Student: What surface does this nanobody cover on its target, the 7,8-dihydroneopterin aldolase from Sporocytophaga?

The target sequence, possibly one domain of the protein, is: MKEDIEVALEGLEFFAYHGLYEEETKTGNRFIVDVKVNYPKINYLSDDISEVVDYVKLFQIVKLEMEVPSKLLEVVAQKIVDAIFNLYPNITSAEATVSKMNPPLGSLCKKSKVTIRRIND

The starting nanobody is: QVQLQESGGGLVQAGGSLRLSCAASGIIFDNDLPAWYRQTPGKQRERIAIIYNPSKISYVDSVKGRFTISRDDAKNTMYLQMNSLIPEDTAVYYCNLLADGGSDWGVFWGRGTQVTVSS

This is the structural model for those sequences.
């Protein structure tokens, strides 16, 4: 019997200064970040945090990577996934979605988003 | 109430070494993310080293093998040992800590210390 564990944080809200345009980097925007990590469950769990991917660590990674502005949301998502794999090199996959709310496109748009999913093969 | 203060910067010749220190007050080091960043004029701050946990430390490629991040929890201090310095290492260096600031998680920055590497 094979089991897989998925840990996710959905709907993490930030006010941050990512963006291509100078106005965006000066006034900021609201962002929503979702992260998801998959890894194999090899043994019966013994109620020990060291046996699982710690979602507090996932939150810490996201919060830290949202601190320093980047021009491209792809770069932000890449940095989040990079950091997750740096901490948990043996996971099956990690996915980060960065959504910019009400992006300045000249027309109404609820959000623009970028998702990066990395698979450890 | 968390305060970070860097020290140990200065002028050094290429090939030399410096050790930066970052004293933290208002916090006990526990389940936090200590890191070092650097910034050159006109560029964004770059994280160059981070301790995710005692067994996992990460560096950017440009400093791997030359720089070592460490911490001394008894002194509430983190360090950056910088060896084999090159002129491209010239920057303002910032210590950084993601930590529980009491009521919420916070990202805290030092004021920065200048490192200048002469050729």
């Amino acid at each position: 019997m094979k089991e897989d564990i998925e840990v996710a944080l959905e709907g993490l809200e930030f006010f941050a200064y990512h963006g291509l345009y100078e106005e965006e980097t000066k006034t900021g925007n609201r962002f929503i970040v979702d992260v998801k990590v998959n890894y194999p469950k090899i043994n019966y769990l013994s109620d020990d945090i060291s046996e699982v991917v710690d979602y507090v660590k996932l939150f810490q990674i996201v919060k830290l990577e949202m601190e320093v502005p980047s021009k491209l949301l792809e770069v932000v998502a890449q940095k989040i996934v990079d950091a997750i794999f740096n901490l948990y090199p043996n996971i099956t996959s990690a996915e980060a979605t960065v959504s910019k709310m009400n992006p300045p496109l000249g027309s109404l748009c609820k959000k623009s988003k970028v998702t990066i999913r990395r698979i450890n093969d | 109430q968390v305060q970070l203060q860097e020290s140990g910067g200065g002028l050094v010749q290429a090939g030399g070494s410096l050790r930066l220190s970052c004293a933290a007050s208002g916090i006990i080091f526990d389940n936090d993310l200590p890191a070092w960043y650097r910034q050159t004029p006109g560029k964004q701050r770059e994280r160059i080293a981070i301790i995710y946990n005692p067994s996992k430390i990460s560096y950017v490629d440009s400093v791997k093998g030359r720089f070592t991040i460490s911490r001394d929890d008894a002194k509430n201090t983190m360090y950056l040992q910088m060896n084999s310095l090159i002129p491209e290492d010239t920057a303002v260096y910032y210590c950084n800590l993601l930590a529980d600031g009491g009521s919420d998680w916070g990202v805290f920055w030092g004021r920065g210390t200048q490192v200048t590497v002469s050729s």

Tutor: It covers a mostly helical patch, from about Lys57 to Pro69, together with Ala83, Asn86 and Leu87 on another helix. Hydrophobic side chains sit there among charged and polar ones. Numbering runs sequentially along each chain and follows no antibody scheme. All the structures and effects here are computed, and none is confirmed by experiment. Each mutant is compared with the reference, the best design up to that point.

Student: What does mutating the binder's Lys56 to Ser do to affinity?

Tutor: It leaves predicted affinity about where it is. In CDR2, Lys56 hydrogen-bonds to the backbone of the target's Asn86 and rests against Asn86 and Leu87. Serine keeps the bond and gives up the packing, so the long, charged side chain seems dispensable.

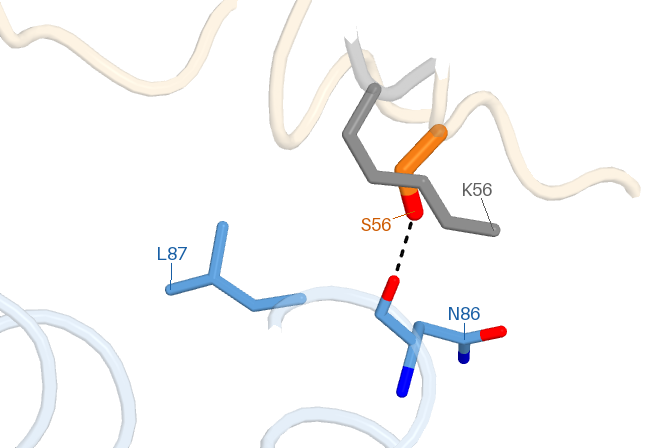
Lys56 to Ser beside the target's Asn86 and Leu87, with the old side chain gray, the new one orange and target residues blue. The close-ups each come from a single predicted structure, whose polar contacts are dashed; a bond that most other predictions lack is treated as absent in the text.

Student: Does Val107 to His, in CDR3, leave binding unchanged?

Tutor: No, predicted binding goes down. Valine sits against the target's Lys63 and Glu67. Histidine bonds to the Lys63 backbone and touches Leu64 and Glu67, while the binder's Arg47 and Ile50 also reach Leu64. However, the binder's Trp109 loses contact with the target's Val68, so the larger ring may disturb the neighbouring fit.

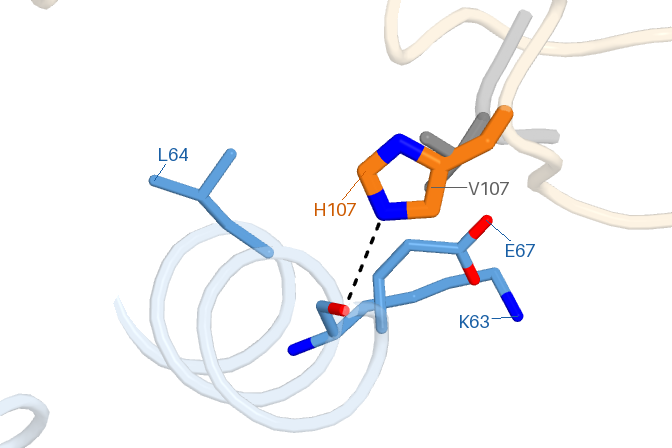
Val107 to His, with the target's Lys63, Leu64 and Glu67.

Student: Does the Trp105 to Tyr mutant show enhanced affinity over the reference?

Tutor: No, the two are comparable in the prediction. This CDR3 tryptophan lies against the target's Phe59, Gln60 and Lys63. Tyrosine loses Gln60, keeps the others and adds a backbone hydrogen bond with Lys63. Either aromatic ring apparently covers this spot adequately.

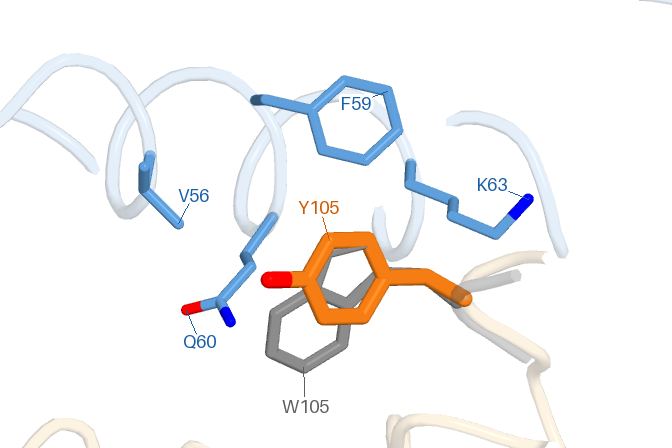
Trp105 to Tyr, with the target's Val56, Phe59, Gln60 and Lys63.

Student: How does Tyr52 to Val affect affinity?

Tutor: It sharply reduces predicted affinity. Tyr52, in CDR2, makes a backbone hydrogen bond with the target's Lys57 and nestles against Ala83, Asn86 and Leu87, linking both helices. With valine, no reliable binding arrangement emerges. A short side chain probably cannot span that gap.

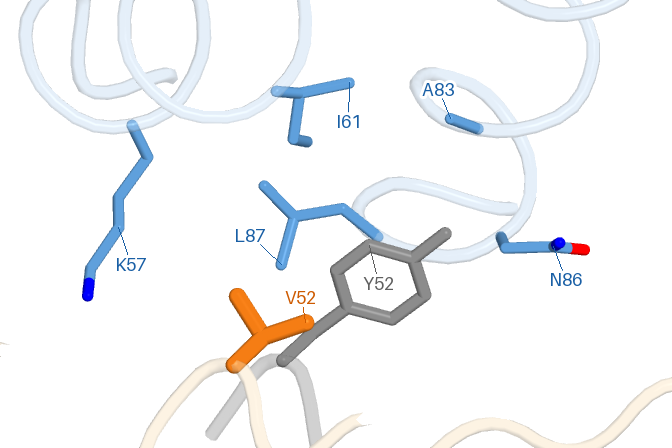
Tyr52 to Val, with the target's Lys57, Ile61, Ala83, Asn86 and Leu87.

Student: Is binding the same after Lys56 to Leu?

Tutor: No, it is predicted to fall steeply. The mutant has no dependable placement on the target, so there are no new contacts to compare with lysine's at Asn86 and Leu87. Leucine might seem a natural partner for Leu87, but its branched bulk may fit badly where flexible lysine and small serine manage.

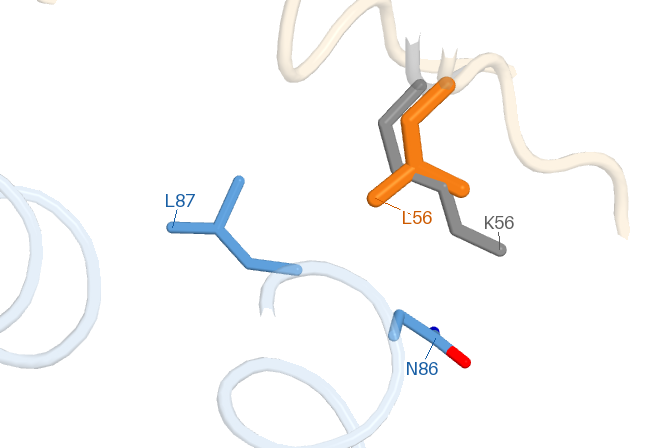
Lys56 to Leu, with the target's Asn86 and Leu87.

Student: Does Lys56 to Pro improve on the reference?

Tutor: No, computed affinity is similar. Proline touches only the target's Leu87, without lysine's bond to Asn86. The binder's Tyr52 loses its contacts with Lys57, Ala83 and Asn86, while its Asn53 and Trp105 gain backbone hydrogen bonds with Lys57 and Lys63, respectively. These changes seem to offset each other.

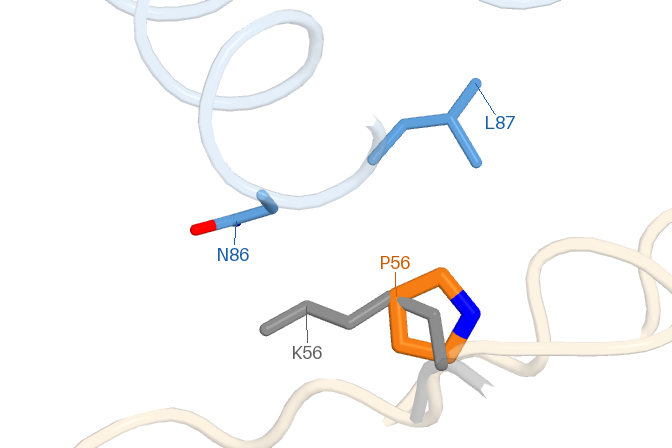
Lys56 to Pro, with the target's Asn86 and Leu87.

Student: What happens to affinity with Leu33 to Asp?

Tutor: It drops heavily in the prediction. Leu33, in CDR1, presses against the target's Gln60, and the aspartate mutant settles into no trustworthy complex. Shielding a carboxylate from water is costly, which may be the trouble here.

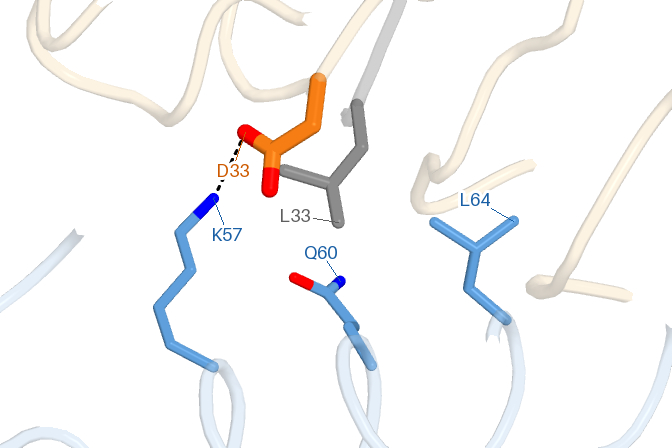
Leu33 to Asp, with the target's Lys57, Gln60 and Leu64.

Student: Does Asp104 to Glu leave binding as it is?

Tutor: Yes, predicted binding is essentially unchanged. Neither side chain at this CDR3 position keeps a lasting contact with the target, and the mutation preserves the charge while adding just one methylene group.

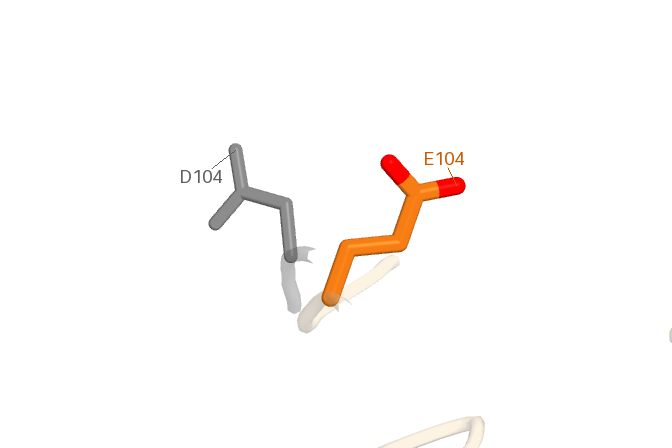
Asp104 to Glu, with no target residue near enough to be drawn.

Student: Does the Leu33 to Glu mutant bind more tightly than the reference?

Tutor: No, its expected affinity is greatly diminished. Leucine's contact with the target's Gln60 gives way to an uncertain complex, as with aspartate. Extra length does not help, which suggests that the problem is an acid replacing a hydrophobic side chain.

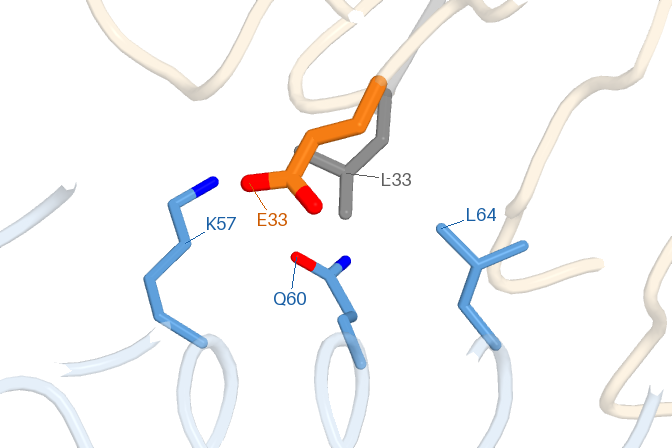
Leu33 to Glu, with the target's Lys57, Gln60 and Leu64.

Student: What does Lys56 to Ala do to affinity?

Tutor: It raises predicted affinity, and this mutant becomes the reference. Alanine gives up lysine's contacts with the target's Asn86 but still touches Leu87, and the binder's Ser58 now rests against Asn86. A methyl group may let CDR2 settle closer while keeping a nonpolar contact that serine lacks. Proline also touches Leu87, but shifts Tyr52.

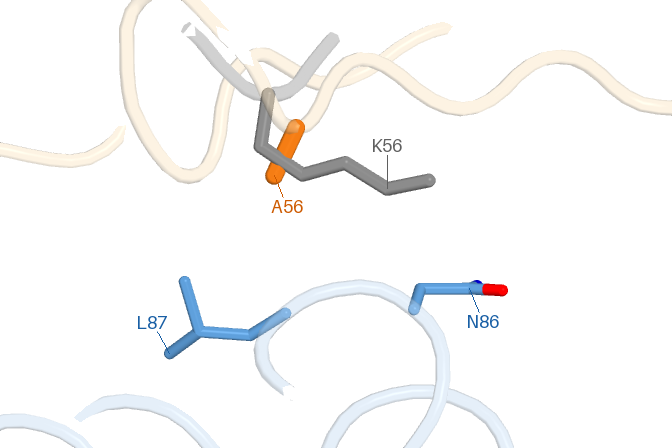
Lys56 to Ala, with the target's Asn86 and Leu87.

Student: With alanine in place, does Ala56 to Tyr leave binding unchanged?

Tutor: No, modelled binding goes far down. Alanine fits against the target's Leu87, whereas tyrosine yields no credible bound structure. Together with leucine, this suggests little room for a wide side chain.

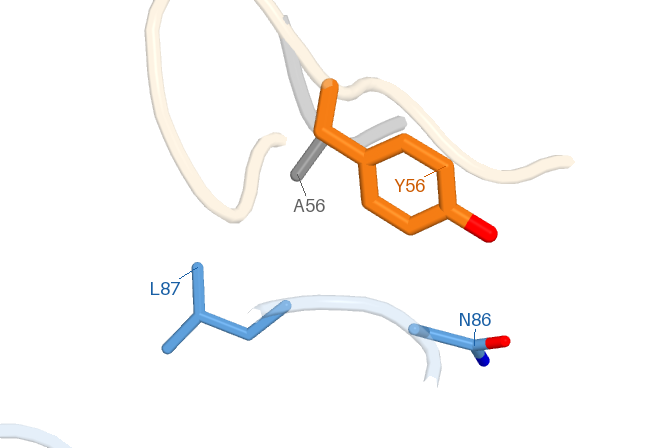
Ala56 to Tyr, with the target's Asn86 and Leu87.

Student: Is affinity enhanced by Leu33 to Ile?

Tutor: No, it is predicted to be comparable, so leucine stays. Isoleucine keeps the contact with the target's Gln60 and also reaches Leu64. Given the results with the acids, hydrophobic character appears to matter more here than the exact branching.

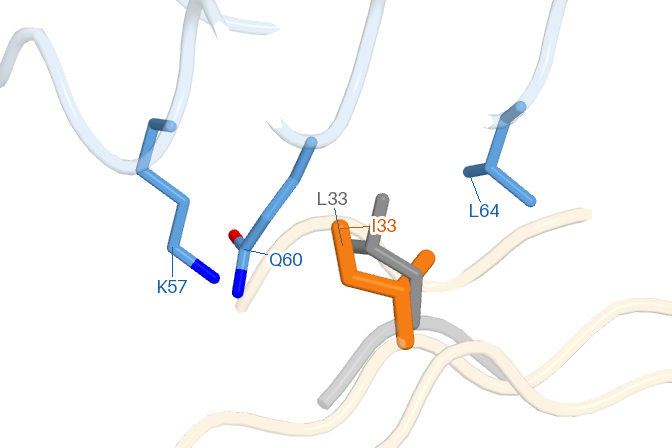
Leu33 to Ile, with the target's Lys57, Gln60 and Leu64.

Student: What is the effect of Tyr52 to His?

Tutor: It greatly reduces computed affinity. In the current reference, tyrosine lies against the target's Ile61 as well as Ala83, Asn86 and Leu87, and keeps its backbone bond with Lys57. The histidine mutant cannot be placed with confidence. Aromaticity alone seems insufficient, and a smaller, more polar ring probably fills this largely hydrophobic site poorly.

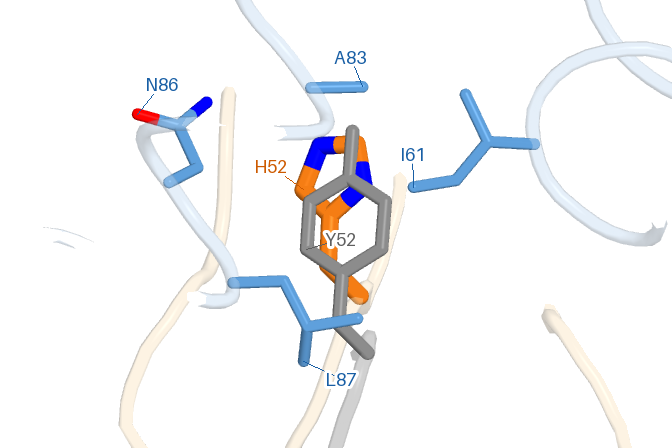
Tyr52 to His, with the target's Ile61, Ala83, Asn86 and Leu87.

Student: Does binding stay the same with Val107 to Tyr?

Tutor: No, it is expected to weaken. Tyrosine retains valine's contacts with the target's Lys63 and Glu67, adds Leu64, and hydrogen-bonds to the backbone of Lys63 and Leu64. Those contacts do not explain the decline. Since histidine also fares worse, the position may prefer a compact side chain.

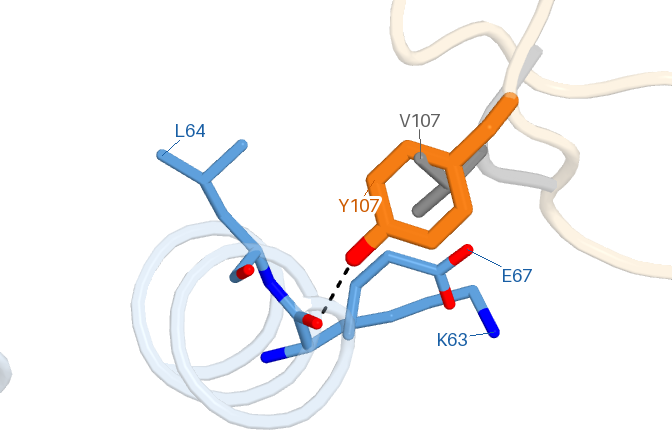
Val107 to Tyr, with the target's Lys63, Leu64 and Glu67.

Student: Does the Leu98 to Glu mutant have higher affinity than the reference?

Tutor: No, its predicted affinity is lower. Leu98, in CDR3, sits against the target's Gln60, Lys63 and Leu64. Glutamate loses Leu64 and, although it still touches Gln60 and Lys63, forms no salt bridge with the lysine. It seems to trade a hydrophobic contact for an unpaired charge.

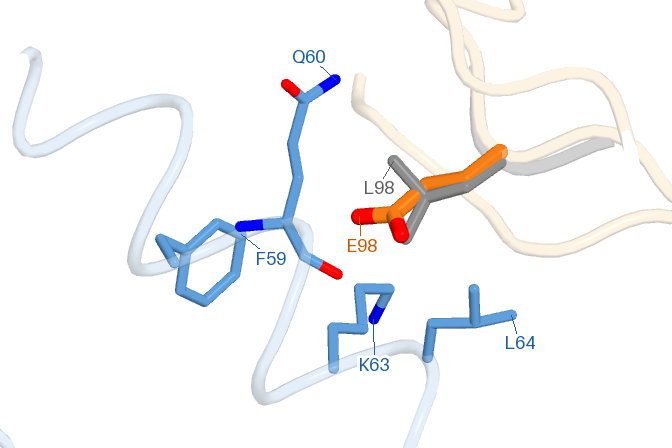
Leu98 to Glu, with the target's Phe59, Gln60, Lys63 and Leu64.

Student: What does Ile50 to Gln do to affinity?

Tutor: It reduces it in the prediction. Both side chains at this CDR2 position only graze the target's Leu64, but in the mutant the binder's Ser58 loses its hydrogen bond and packing with the target's Asn86. Isoleucine may therefore act indirectly, by holding CDR2 in shape.

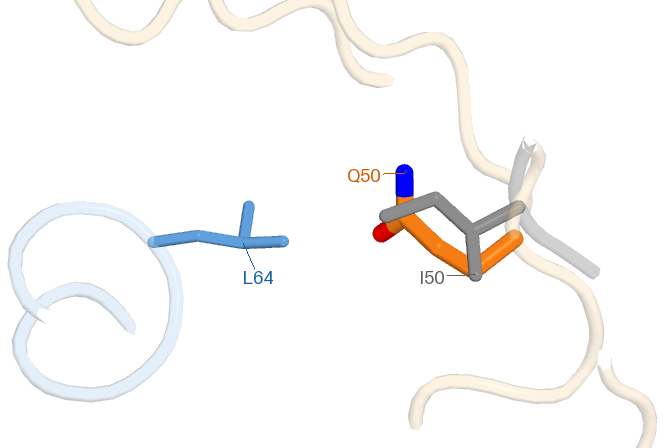
Ile50 to Gln, with the target's Leu64.

Student: Does Leu98 to Val leave binding unchanged?

Tutor: No, predicted binding goes up, and this mutant is the new reference. Valine lets go of the target's Lys63 but keeps Gln60 and Leu64, the hydrophobic partner that glutamate loses. The binder's Asp32 also gains a backbone hydrogen bond with the target's Lys57. The shorter side chain may let the binder sit more snugly on the helix.

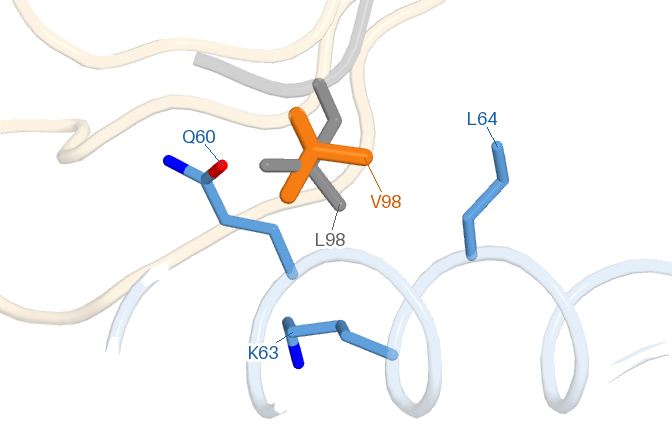
Leu98 to Val, with the target's Gln60, Lys63 and Leu64.

Student: Does the Asp32 to Asn mutant show enhanced affinity over that reference?

Tutor: No, computed affinity is comparable, and aspartate stays. Both residues at this CDR1 position make the backbone hydrogen bond with the target's Lys57, so the negative charge seems to contribute little.

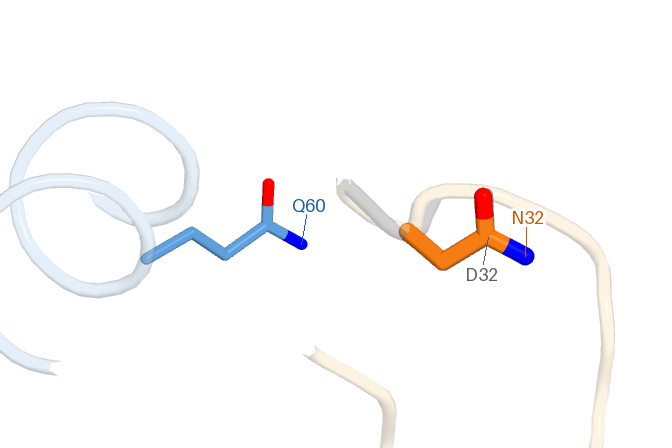
Asp32 to Asn, with the target's Gln60.

Student: Which design comes out best overall?

Tutor: The one carrying Lys56 to Ala and Leu98 to Val. It is predicted to bind far better than the starting nanobody, although confidence in its modelled interface is only moderate.

Its sequence is: QVQLQESGGGLVQAGGSLRLSCAASGIIFDNDLPAWYRQTPGKQRERIAIIYNPSAISYVDSVKGRFTISRDDAKNTMYLQMNSLIPEDTAVYYCNLVADGGSDWGVFWGRGTQVTVSS

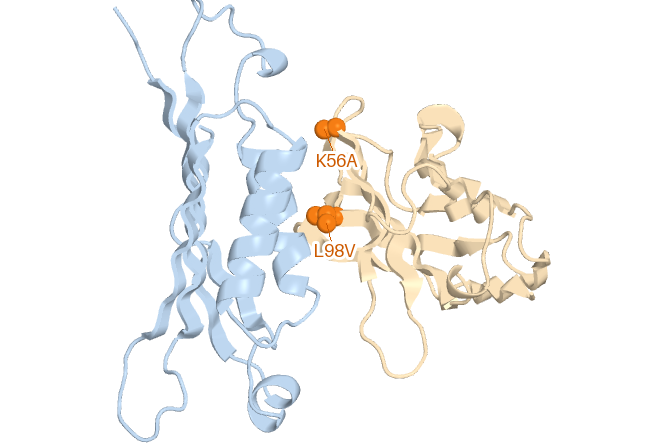
The final complex, with the target pale blue, the binder pale orange and the side chains that differ from the start as orange spheres.

Student: So what does this target want from a binder?

Tutor: The predictions favor tyrosine at binder position 52, against the target's Ile61, Ala83, Asn86 and Leu87, with a small alanine at 56 beside Leu87. Over the target's Gln60 and Leu64, they favor aliphatic side chains: leucine or isoleucine at 33 and valine at 98. Along Lys63, they favor tryptophan or tyrosine at 105 and a compact valine at 107, and they prefer to keep the supporting Ile50.

The binder's framework also takes part, with Arg47 forming a salt bridge to the target's Glu65, Gln44 bonding to the Pro69 backbone, and Trp109 meeting Glu67 and Val68. These positions are never mutated, so their importance is untested. Conservative changes at binder positions 32 and 104 make little difference.

The predictions argue against acids at 33 or 98, valine or histidine at 52, leucine or tyrosine at 56, aromatic rings at 107 and glutamine at 50. On this surface, they appear to favor a close hydrophobic fit over extra bulk or extra hydrogen bonds.